The site on this Fido domain-containing protein, from a Candidatus Woesearchaeota archaeon, posed a mixed chemical problem. Its helices exposed leucine, valine, isoleucine and alanine side chains alongside acidic, basic and amide groups. A binder had to cover the nonpolar surface while leaving the polar groups either in water or paired with suitable partners.

Target sequence: MFIEKDVINLNKLFSNGIIRNKGSLSFALSSIKNKGSLEQLSYLARAVITDHVFEDGNKRTAAVLIIAYFTEFEIGFDKERITKAVLDIAAKNITNIAKIRRMIKNVIR

Starting nanobody (VHH) sequence: DVQLQASGGGSVQAGGSLRLSCVASQNVKGFILVGWYRQVPGSQRERVALIFPERPTYAGSVEGRFTISRDNAKNSIYLQMNNLKPEDSAVYYCRAVSFNFYWGQGTQVTVSS

A model of the two together, with the target as the first chain:
């Protein structure tokens, strides 16, 4: 579903697209076998929010990445809940994928 | 905030072509996703074509016949529809997504046998 260029281009909406942690991004995009799954999305969110893939704009990039995911799969969501989830993951430095997945799933309507 | 105006619909015989246009307000920057959806009365609105953020994707029923494109300088999204079939008849809506979600008012496409 997502390729590296898509994620970089989303960051360029808010920042410069400069990657600081390519390992976390590459793992989420290439090593997670359930492509397009909520599991893959959770690894992408952790990479961007917690592992700080980009120099700047990580939280905003994660928010729009989640929005784009639910939009493409026609899943209804609450965008204010997306913002809260991203901010909570960042503020609490959450790394557990199952917890991130629950937080992301909780934005669905 | 952002307004989308769709146009280019009309009536055409099967096998014909139409080009839909959707103009966004000049103040919009950085859509994460743009595209076209369509709706037949009594059915849910369905995806036709999306660009995300730079890559186009298509519903299987239109792949090879429809082409989505974007002109950022004109804040415009296009849908070139070739080899139209009666089952393509619908109201076509453009969509743009950022942190906010925007829909055009729709433009009717009617394809007769």
């Amino acid at each position: 579903m997502f390729i590296e260029k898509d994620v970089i281009n989303l960051n360029k909406l808010f920042s410069n697209g400069i990657i600081r942690n390519k390992g976390s991004l590459s793992f989420a995009l290439s090593s997670i076998k359930n492509k397009g799954s909520l599991e893959q999305l959770s690894y992408l969110a952790r990479a961007v929010i917690t592992d700080h893939v980009f120099e700047d704009g990580n939280k905003r990039t994660a928010a729009v990445l989640i929005i784009a995911y639910f939009t493409e799969f026609e899943i209804g969501f609450d965008k204010e809940r997306i913002t809260k989830a991203v901010l909570d993951i960042a503020a609490k430095n959450i790394t557990n994928i199952a917890k991130i997945r629950r937080m992301i799933k909780n934005v669905i309507r | 905030d952002v307004q989308l105006q769709a146009s280019g619909g009309g009536s055409v015989q099967a096998g014909g072509s139409l080009r839909l246009s959707c103009v966004a307000s000049q103040n919009v920057k950085g859509f994460i996703l743009v595209g076209w959806y369509r709706q037949v009365p009594g059915s849910q609105r369905e995806r036709v074509a999306l660009i995300f953020p730079e890559r186009p994707t298509y519903a299987g029923s239109v792949e090879g016949r429809f082409t989505i494109s974007r002109d950022n300088a004109k804040n415009s999204i296009y849908l070139q529809m070739n080899n139209l079939k009666p089952e393509d008849s619908a109201v076509y809506y453009c969509r743009a997504v950022s942190f906010n979600f925007y829909w055009g008012q729709g433009t009717q496409v009617t394809v007769s046998s």

All structures and binding effects were computed with a model, and none was measured. Nanobody residues are numbered sequentially along the chain, without an antibody numbering scheme.

At the start, the binder's CDR2 lay against the target's N-terminal region, while CDR1 and CDR3 met the helix bearing target V64, I67 and T71. Each trial applied script-chosen changes to the binder and was compared with the reference, the best design up to that point.

## Trial 1: F31->P, P53->M, F99->Q

Binder F31 grazed target L13, P53 rested on target D6, N9 and L10, and F99 covered target A63, V64 and I67. Replacing all three was predicted to impair binding severely, and no reliable pose emerged. A polar glutamine probably suited the nonpolar patch poorly, although moving prolines could also have reshaped the loops.

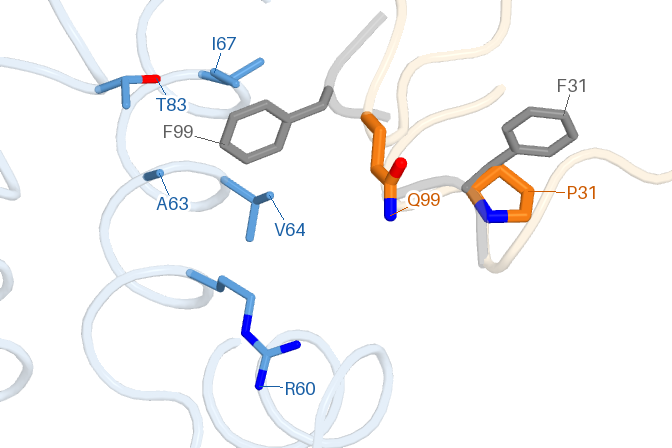
F99->Q and F31->P laid onto the reference pose near target R60, A63, V64 and I67, with old side chains gray, new ones orange and target residues blue. The close-ups each come from a single predicted structure, whose polar contacts are dashed; the text counts only contacts that most of the models share.

## Trial 2: R55->H, N100->Q

Binder R55 formed a salt bridge with target D6, hydrogen-bonded to the M1 backbone and touched I3, while binder N100 hydrogen-bonded to target K79. These changes were predicted to diminish binding greatly. The variant could not be placed with confidence. Histidine, shorter and mostly neutral, was unlikely to preserve arginine's salt bridge.

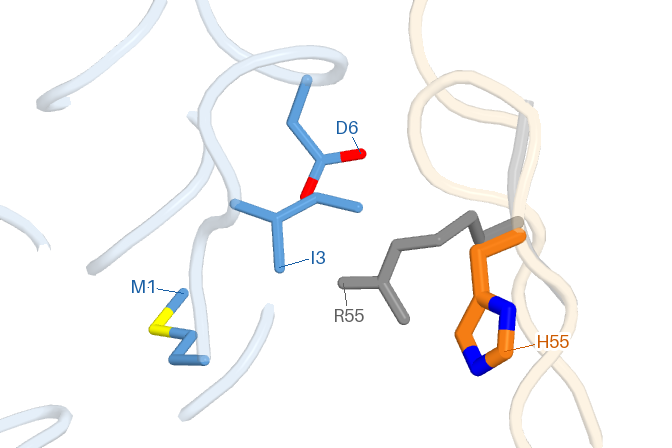
R55->H laid onto the reference pose beside target M1, I3 and D6.

## Trial 3: P53->H, F101->V

Binder P53 sat against target D6, N9 and L10, and binder F101 against target I67, F77 and K79. Predicted binding was sharply impaired, leaving the pose uncertain. Histidine may have crowded the target helix or loosened a turn that proline held, but neither change was tested alone.

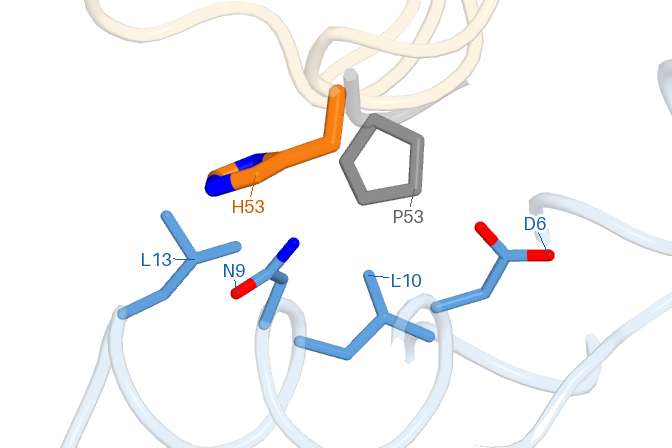
P53->H with target D6, N9, L10 and L13.

## Trial 4: F52->D, S98->P

The ring of binder F52 contacted target F2, D6, L10 and A68, whereas binder S98 only brushed target I67. The pair was predicted to impair binding heavily. No dependable complex resulted. Aspartate would have brought a negative charge close to target D6 and nonpolar groups, and proline may have strained CDR3.

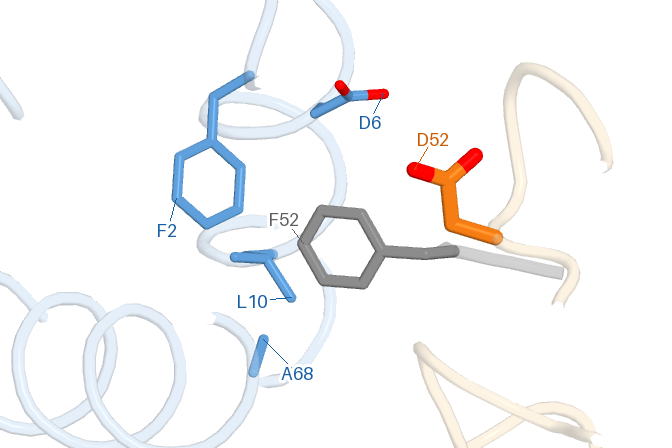
F52->D laid onto the reference pose among target F2, D6, L10 and A68.

## Trial 5: G30->L, I32->L, R95->T

Binder I32 leaned on target V64 and I67. Binder G30 had only marginal contact with target L13, as did framework R95 with target T71 and E74. Together the changes greatly diminished predicted binding. Without a trustworthy pose the cause remained open, with altered branching at position 32, lost glycine flexibility and a disturbed framework all plausible.

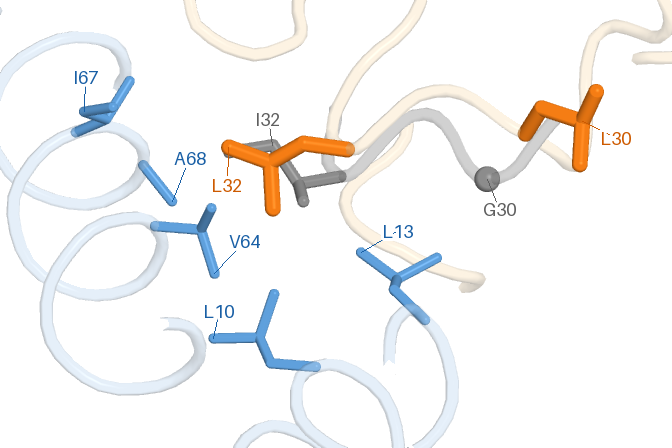
I32->L and G30->L with target L10, L13, V64, I67 and A68.

## Trial 6: L33->V, R55->Y

Binder L33 touched target T71, and binder R55 engaged target M1, I3 and D6. Binding was predicted to be strongly impaired, and the placement was unreliable. As in trial 2, the arginine facing target D6 was gone, which suggested that its charge mattered, though the shorter valine may have contributed.

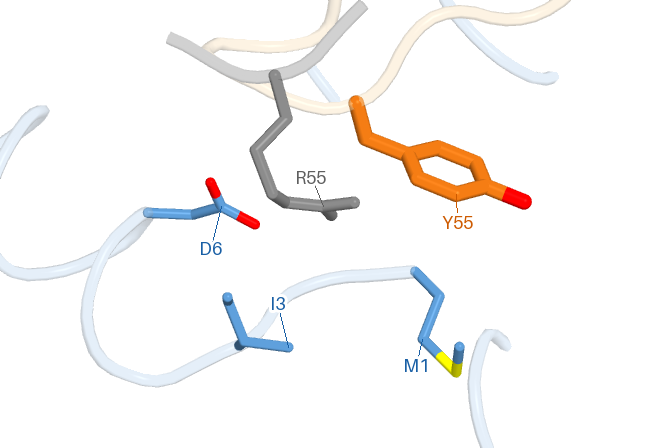
R55->Y beside target M1, I3 and D6.

## Trial 7: P53->K, F99->Y

This trial altered the binder proline on target D6, N9 and L10 and the binder phenylalanine on target A63, V64 and I67. It was predicted to diminish binding drastically. No credible pose showed whether lysine could pair with target D6. Losing proline's rigidity or burying tyrosine's hydroxyl could each have been costly.

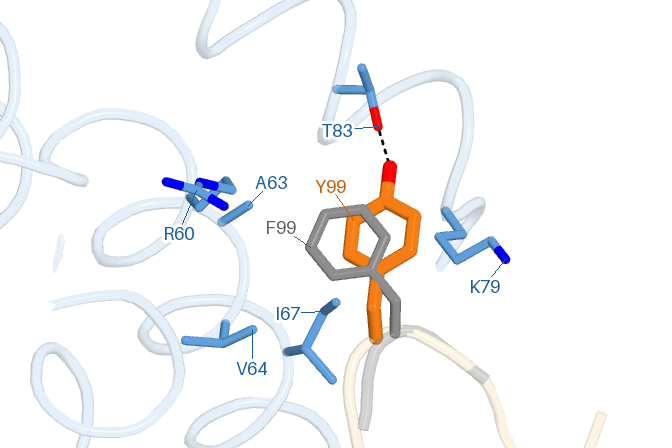
F99->Y with target R60, A63, V64, I67 and K79.

## Trial 8: I32->W, F52->P

Binder I32 met target V64 and I67, while binder F52 met target F2, D6, L10 and A68. The model predicted severely impaired binding and settled on no clear arrangement. Tryptophan was probably too bulky for the space against the helix, and a proline directly before binder P53 may have distorted CDR2.

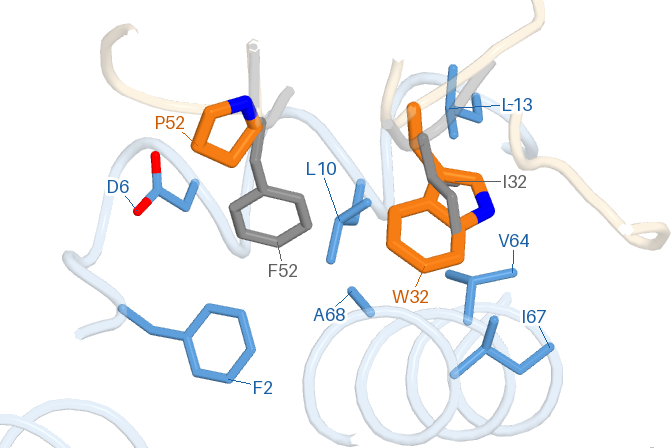
I32->W and F52->P laid onto the reference pose near target F2, L10, V64, I67 and A68.

## Trial 9: F52->S, F99->E

Both binder rings covered largely nonpolar surface, F52 around target L10 and A68, and F99 around target V64 and I67. Exchanging them for polar side chains was predicted to diminish binding steeply. The pose was unresolved, but stripping water from a glutamate against that surface would be expected to carry a substantial penalty.

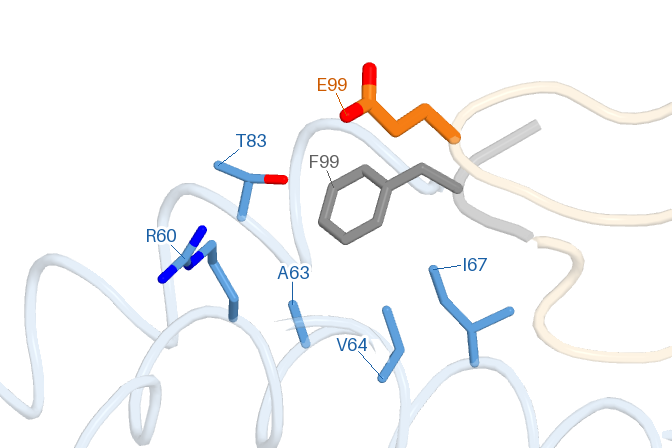
F99->E facing target R60, A63, V64 and I67.

## Trial 10: F52->P, F99->Y, N100->G

The same binder rings, on the target's L10 and V64 patches, changed along with binder N100, the hydrogen-bond partner of target K79. This combination was predicted to impair binding greatly and gave no convincing pose. Proline at 52 and tyrosine at 99 had each appeared in an earlier unfavorable variant, but their separate costs remained unknown.

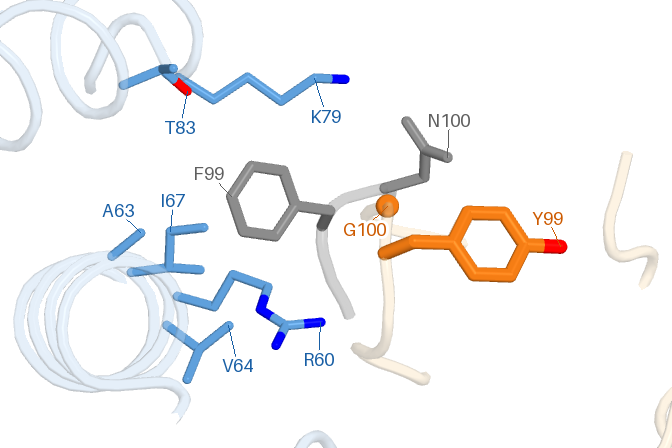
F99->Y and N100->G laid onto the reference pose near target A63, V64, I67 and K79.

## Trial 11: I32->A, L33->I, F99->L

All three binder residues faced one target helix: I32 at V64 and I67, L33 at T71, and F99 at A63, V64 and I67. The changes were predicted to improve binding, and this variant replaced the starting design as the reference.

Binder L99 nestled against target F14, R60 and V64, with a backbone hydrogen bond to target K79. Binder I33 reached target A68 as well as T71, while A32 only skimmed the surface. Binder Y37 lost its hydrogen bond to target E74, and binder F52 and P53 lost contact with target D6 and L10, respectively. Smaller nonpolar side chains may have let the loops seat better, though no single change could be credited.

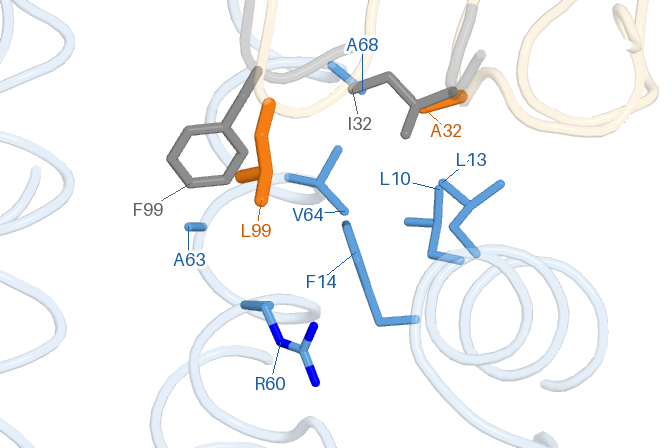
F99->L and I32->A with target L10, L13, F14, R60, V64 and A68.

## Trial 12: V34->L, E54->D

Binder V34 had no persistent target contact, while E54 formed a salt bridge with target K5 and a hydrogen bond with target N9. Predicted binding was essentially unchanged, so the reference stayed. Binder D54 kept the hydrogen bond without the salt bridge, L34 remained off the interface, and P53 regained target L10. The salt bridge was perhaps dispensable, or its loss was offset.

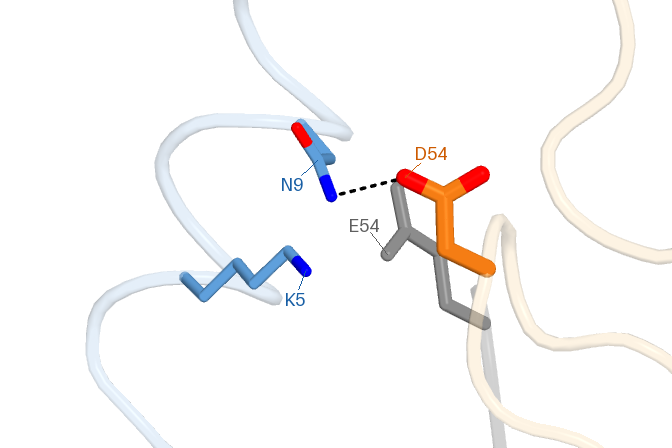
E54->D beside target K5 and N9.

## Trial 13: F52->L, P56->I

In the reference, binder F52 lay against target F2, L10, A68 and E72, and binder P56 made no lasting contact. The pair was predicted to boost binding, and both changes were carried forward.

Binder L52 retained only target E72, and I56 stayed clear of the target. Elsewhere, binder R47 gained a hydrogen bond to the target E72 backbone, P53 recovered target L10, and E54 settled against target K5. The benefit may therefore have come from an adjustment of CDR2 and its neighbors.

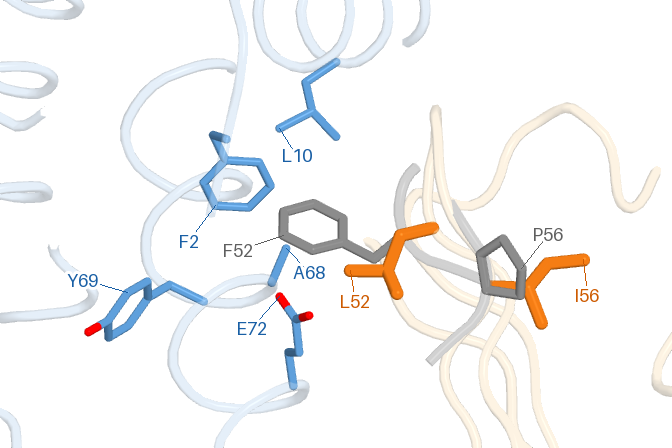
F52->L and P56->I with target F2, L10, A68, Y69 and E72.

## Trial 14: F31->D, L99->W

Binder F31 lightly touched target L13. Binder L99 fitted among target F14, R60, A63 and V64 and made a backbone hydrogen bond to K79. Their replacement was predicted to impair binding severely, with no secure pose. Tryptophan probably overfilled the space that leucine occupied, and aspartate may have been a poor neighbor for target L13.

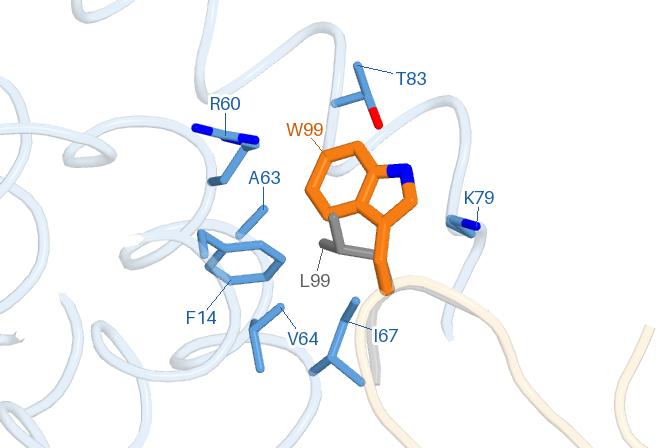
L99->W among target F14, R60, A63, V64 and K79.

## Trial 15: V97->H, L99->M

Binder V97 skirted target I67 and T71, near binder L99 on the patch around target F14 and V64. These changes were predicted to diminish binding, though less drastically than those of trial 14, and were not kept.

Binder H97 rested on target T71, and M99 touched target A63, V64 and I67 but lost F14, R60 and the bond to K79. Binder I33, R47 and P53 gained contacts with target I67, T71 and A68, respectively, while E54 lost its packing on target K5 and D6 and its hydrogen bond to N9. The binder appeared to have favored one helix at the other's expense.

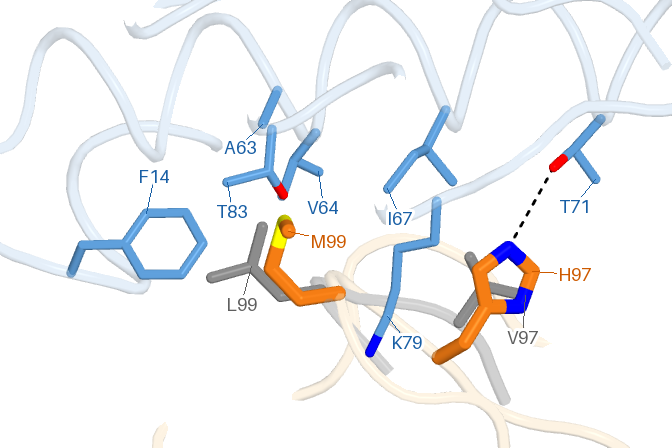
L99->M and V97->H with target F14, A63, V64, I67 and T71.

## Trial 16: S98->W, N100->Y

Binder S98 made glancing contact with target V64 and I67, and N100 hydrogen-bonded to target K79. With aromatic residues at both positions, predicted binding was greatly diminished. The pose was indeterminate, but large rings on either side of binder L99 could have kept it from seating.

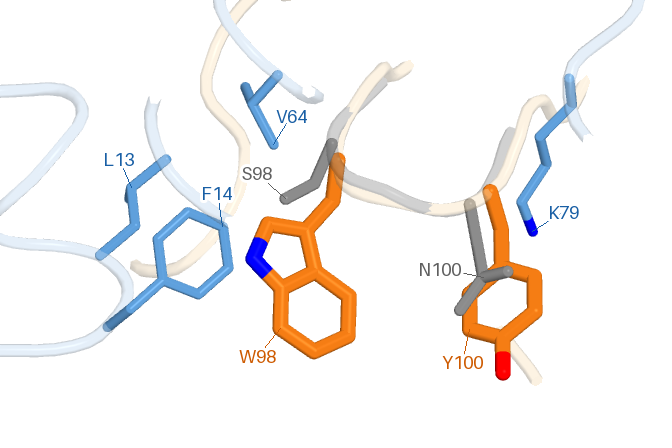
S98->W and N100->Y with target L13, F14, V64 and K79.

## Trial 17: F31->Y, L52->W, S98->V

Binder L52 leaned on target E72, while F31 brushed target L13 and S98 brushed target V64 and I67. Enlarging all three was predicted to impair binding markedly, and no reliable complex was obtained. Crowding by tryptophan was a plausible cause of this large loss, although the other changes could not be excluded.

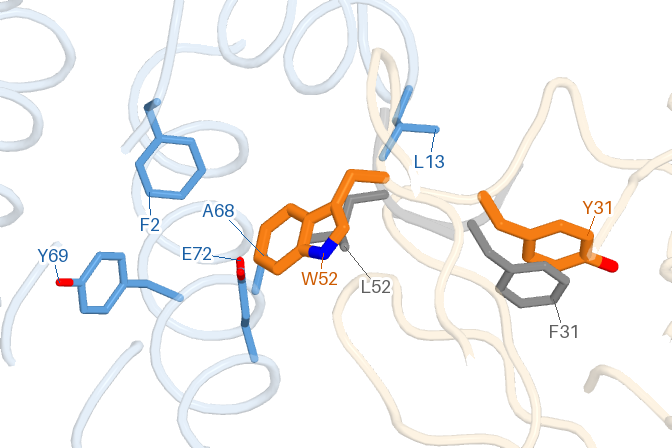
L52->W and F31->Y with target F2, L13, A68, Y69 and E72.

## Trial 18: G30->R, F101->S

Binder G30 lay at the edge of target L13, and F101 covered target I67, F77 and K79. Binding was predicted to improve, making this variant the reference.

Binder R30 still only grazed target L13, and S101 made no stable contact. The hydrogen bonds from binder R47 to target E72 and from binder L99 to target K79 also disappeared. The contacts did not explain the gain. The F101 ring was evidently dispensable here, which cast more suspicion on P53->H in trial 3.

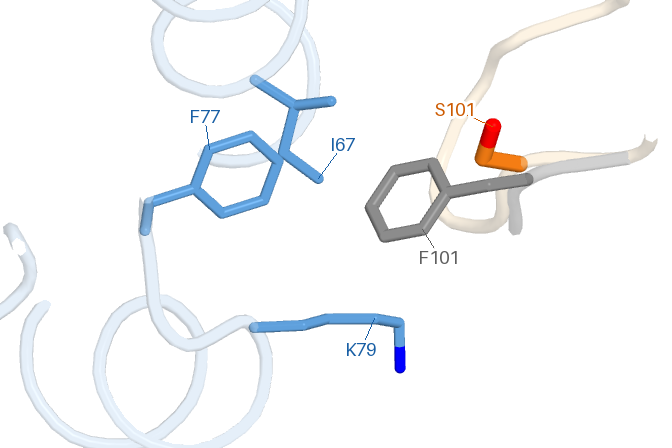
F101->S with target I67, F77 and K79.

## Trial 19: T57->D, V97->F

Binder T57 just reached target E72, and V97 was in faint contact with target I67 and T71. The changes were predicted to diminish binding greatly, and the reference stood. The nanobody adopted a different pose, with F97 on target N9 and L13 and D57 making no consistent contact. Repulsion from target E72 or excess bulk at 97 may have disfavored the earlier arrangement.

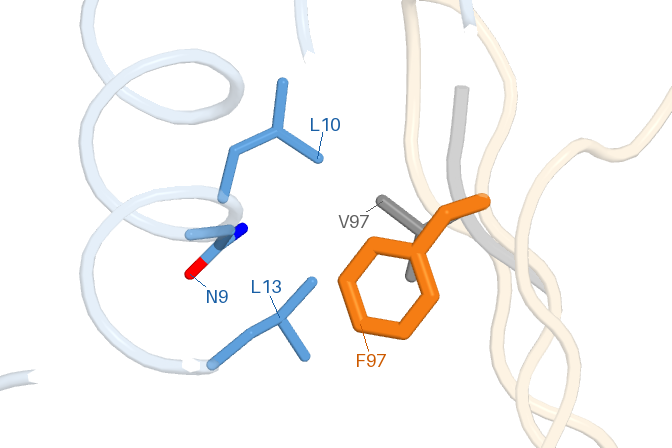
V97->F near target N9, L10 and L13, with the reference binder laid onto the new pose.

## The final design and what the predictions favored

The best design was that of trial 18, carrying G30->R, I32->A, L33->I, F52->L, P56->I, F99->L and F101->S. Together these changes were predicted to improve binding greatly over the start, and the interface was modelled with confidence.

Final sequence: DVQLQASGGGSVQAGGSLRLSCVASQNVKRFAIVGWYRQVPGSQRERVALILPERITYAGSVEGRFTISRDNAKNSIYLQMNNLKPEDSAVYYCRAVSLNSYWGQGTQVTVSS

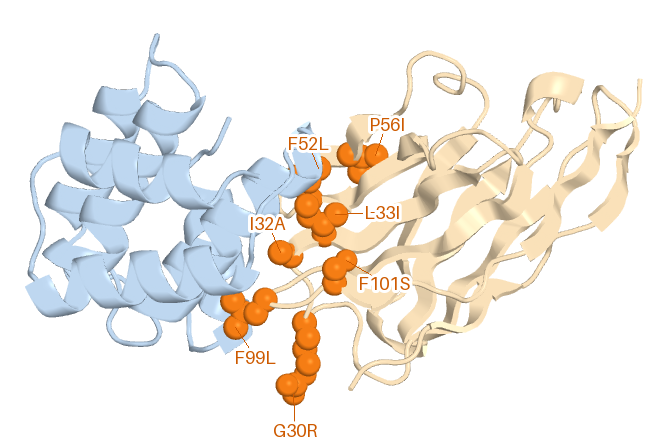
The whole final complex, with the target pale blue, the binder pale orange and side chains that differ from the start as orange spheres.

The predictions favored medium-sized aliphatic side chains against the helices: binder L99 on target F14, R60, A63 and V64, binder I33 on target A68 and T71, and binder L52 on target E72. Small residues at binder positions 32 and 101 accompanied this fit.

Toward the target's N-terminus, they favored keeping binder P53 on target L10, a hydrogen-bonding glutamate or aspartate at 54 for target N9, and arginine at 55. That arginine formed salt bridges with target D6 and E72 and a hydrogen bond to the M1 backbone. Framework R47 added contact with target E74.

The predictions argued against polar, charged or larger aromatic replacements at binder positions 52 and 99, proline at 52, replacement of P53 or R55, and added bulk at 32, 97 and 98. Because every trial combined changes, these preferences were inferred from patterns across variants, and none was established for a position alone.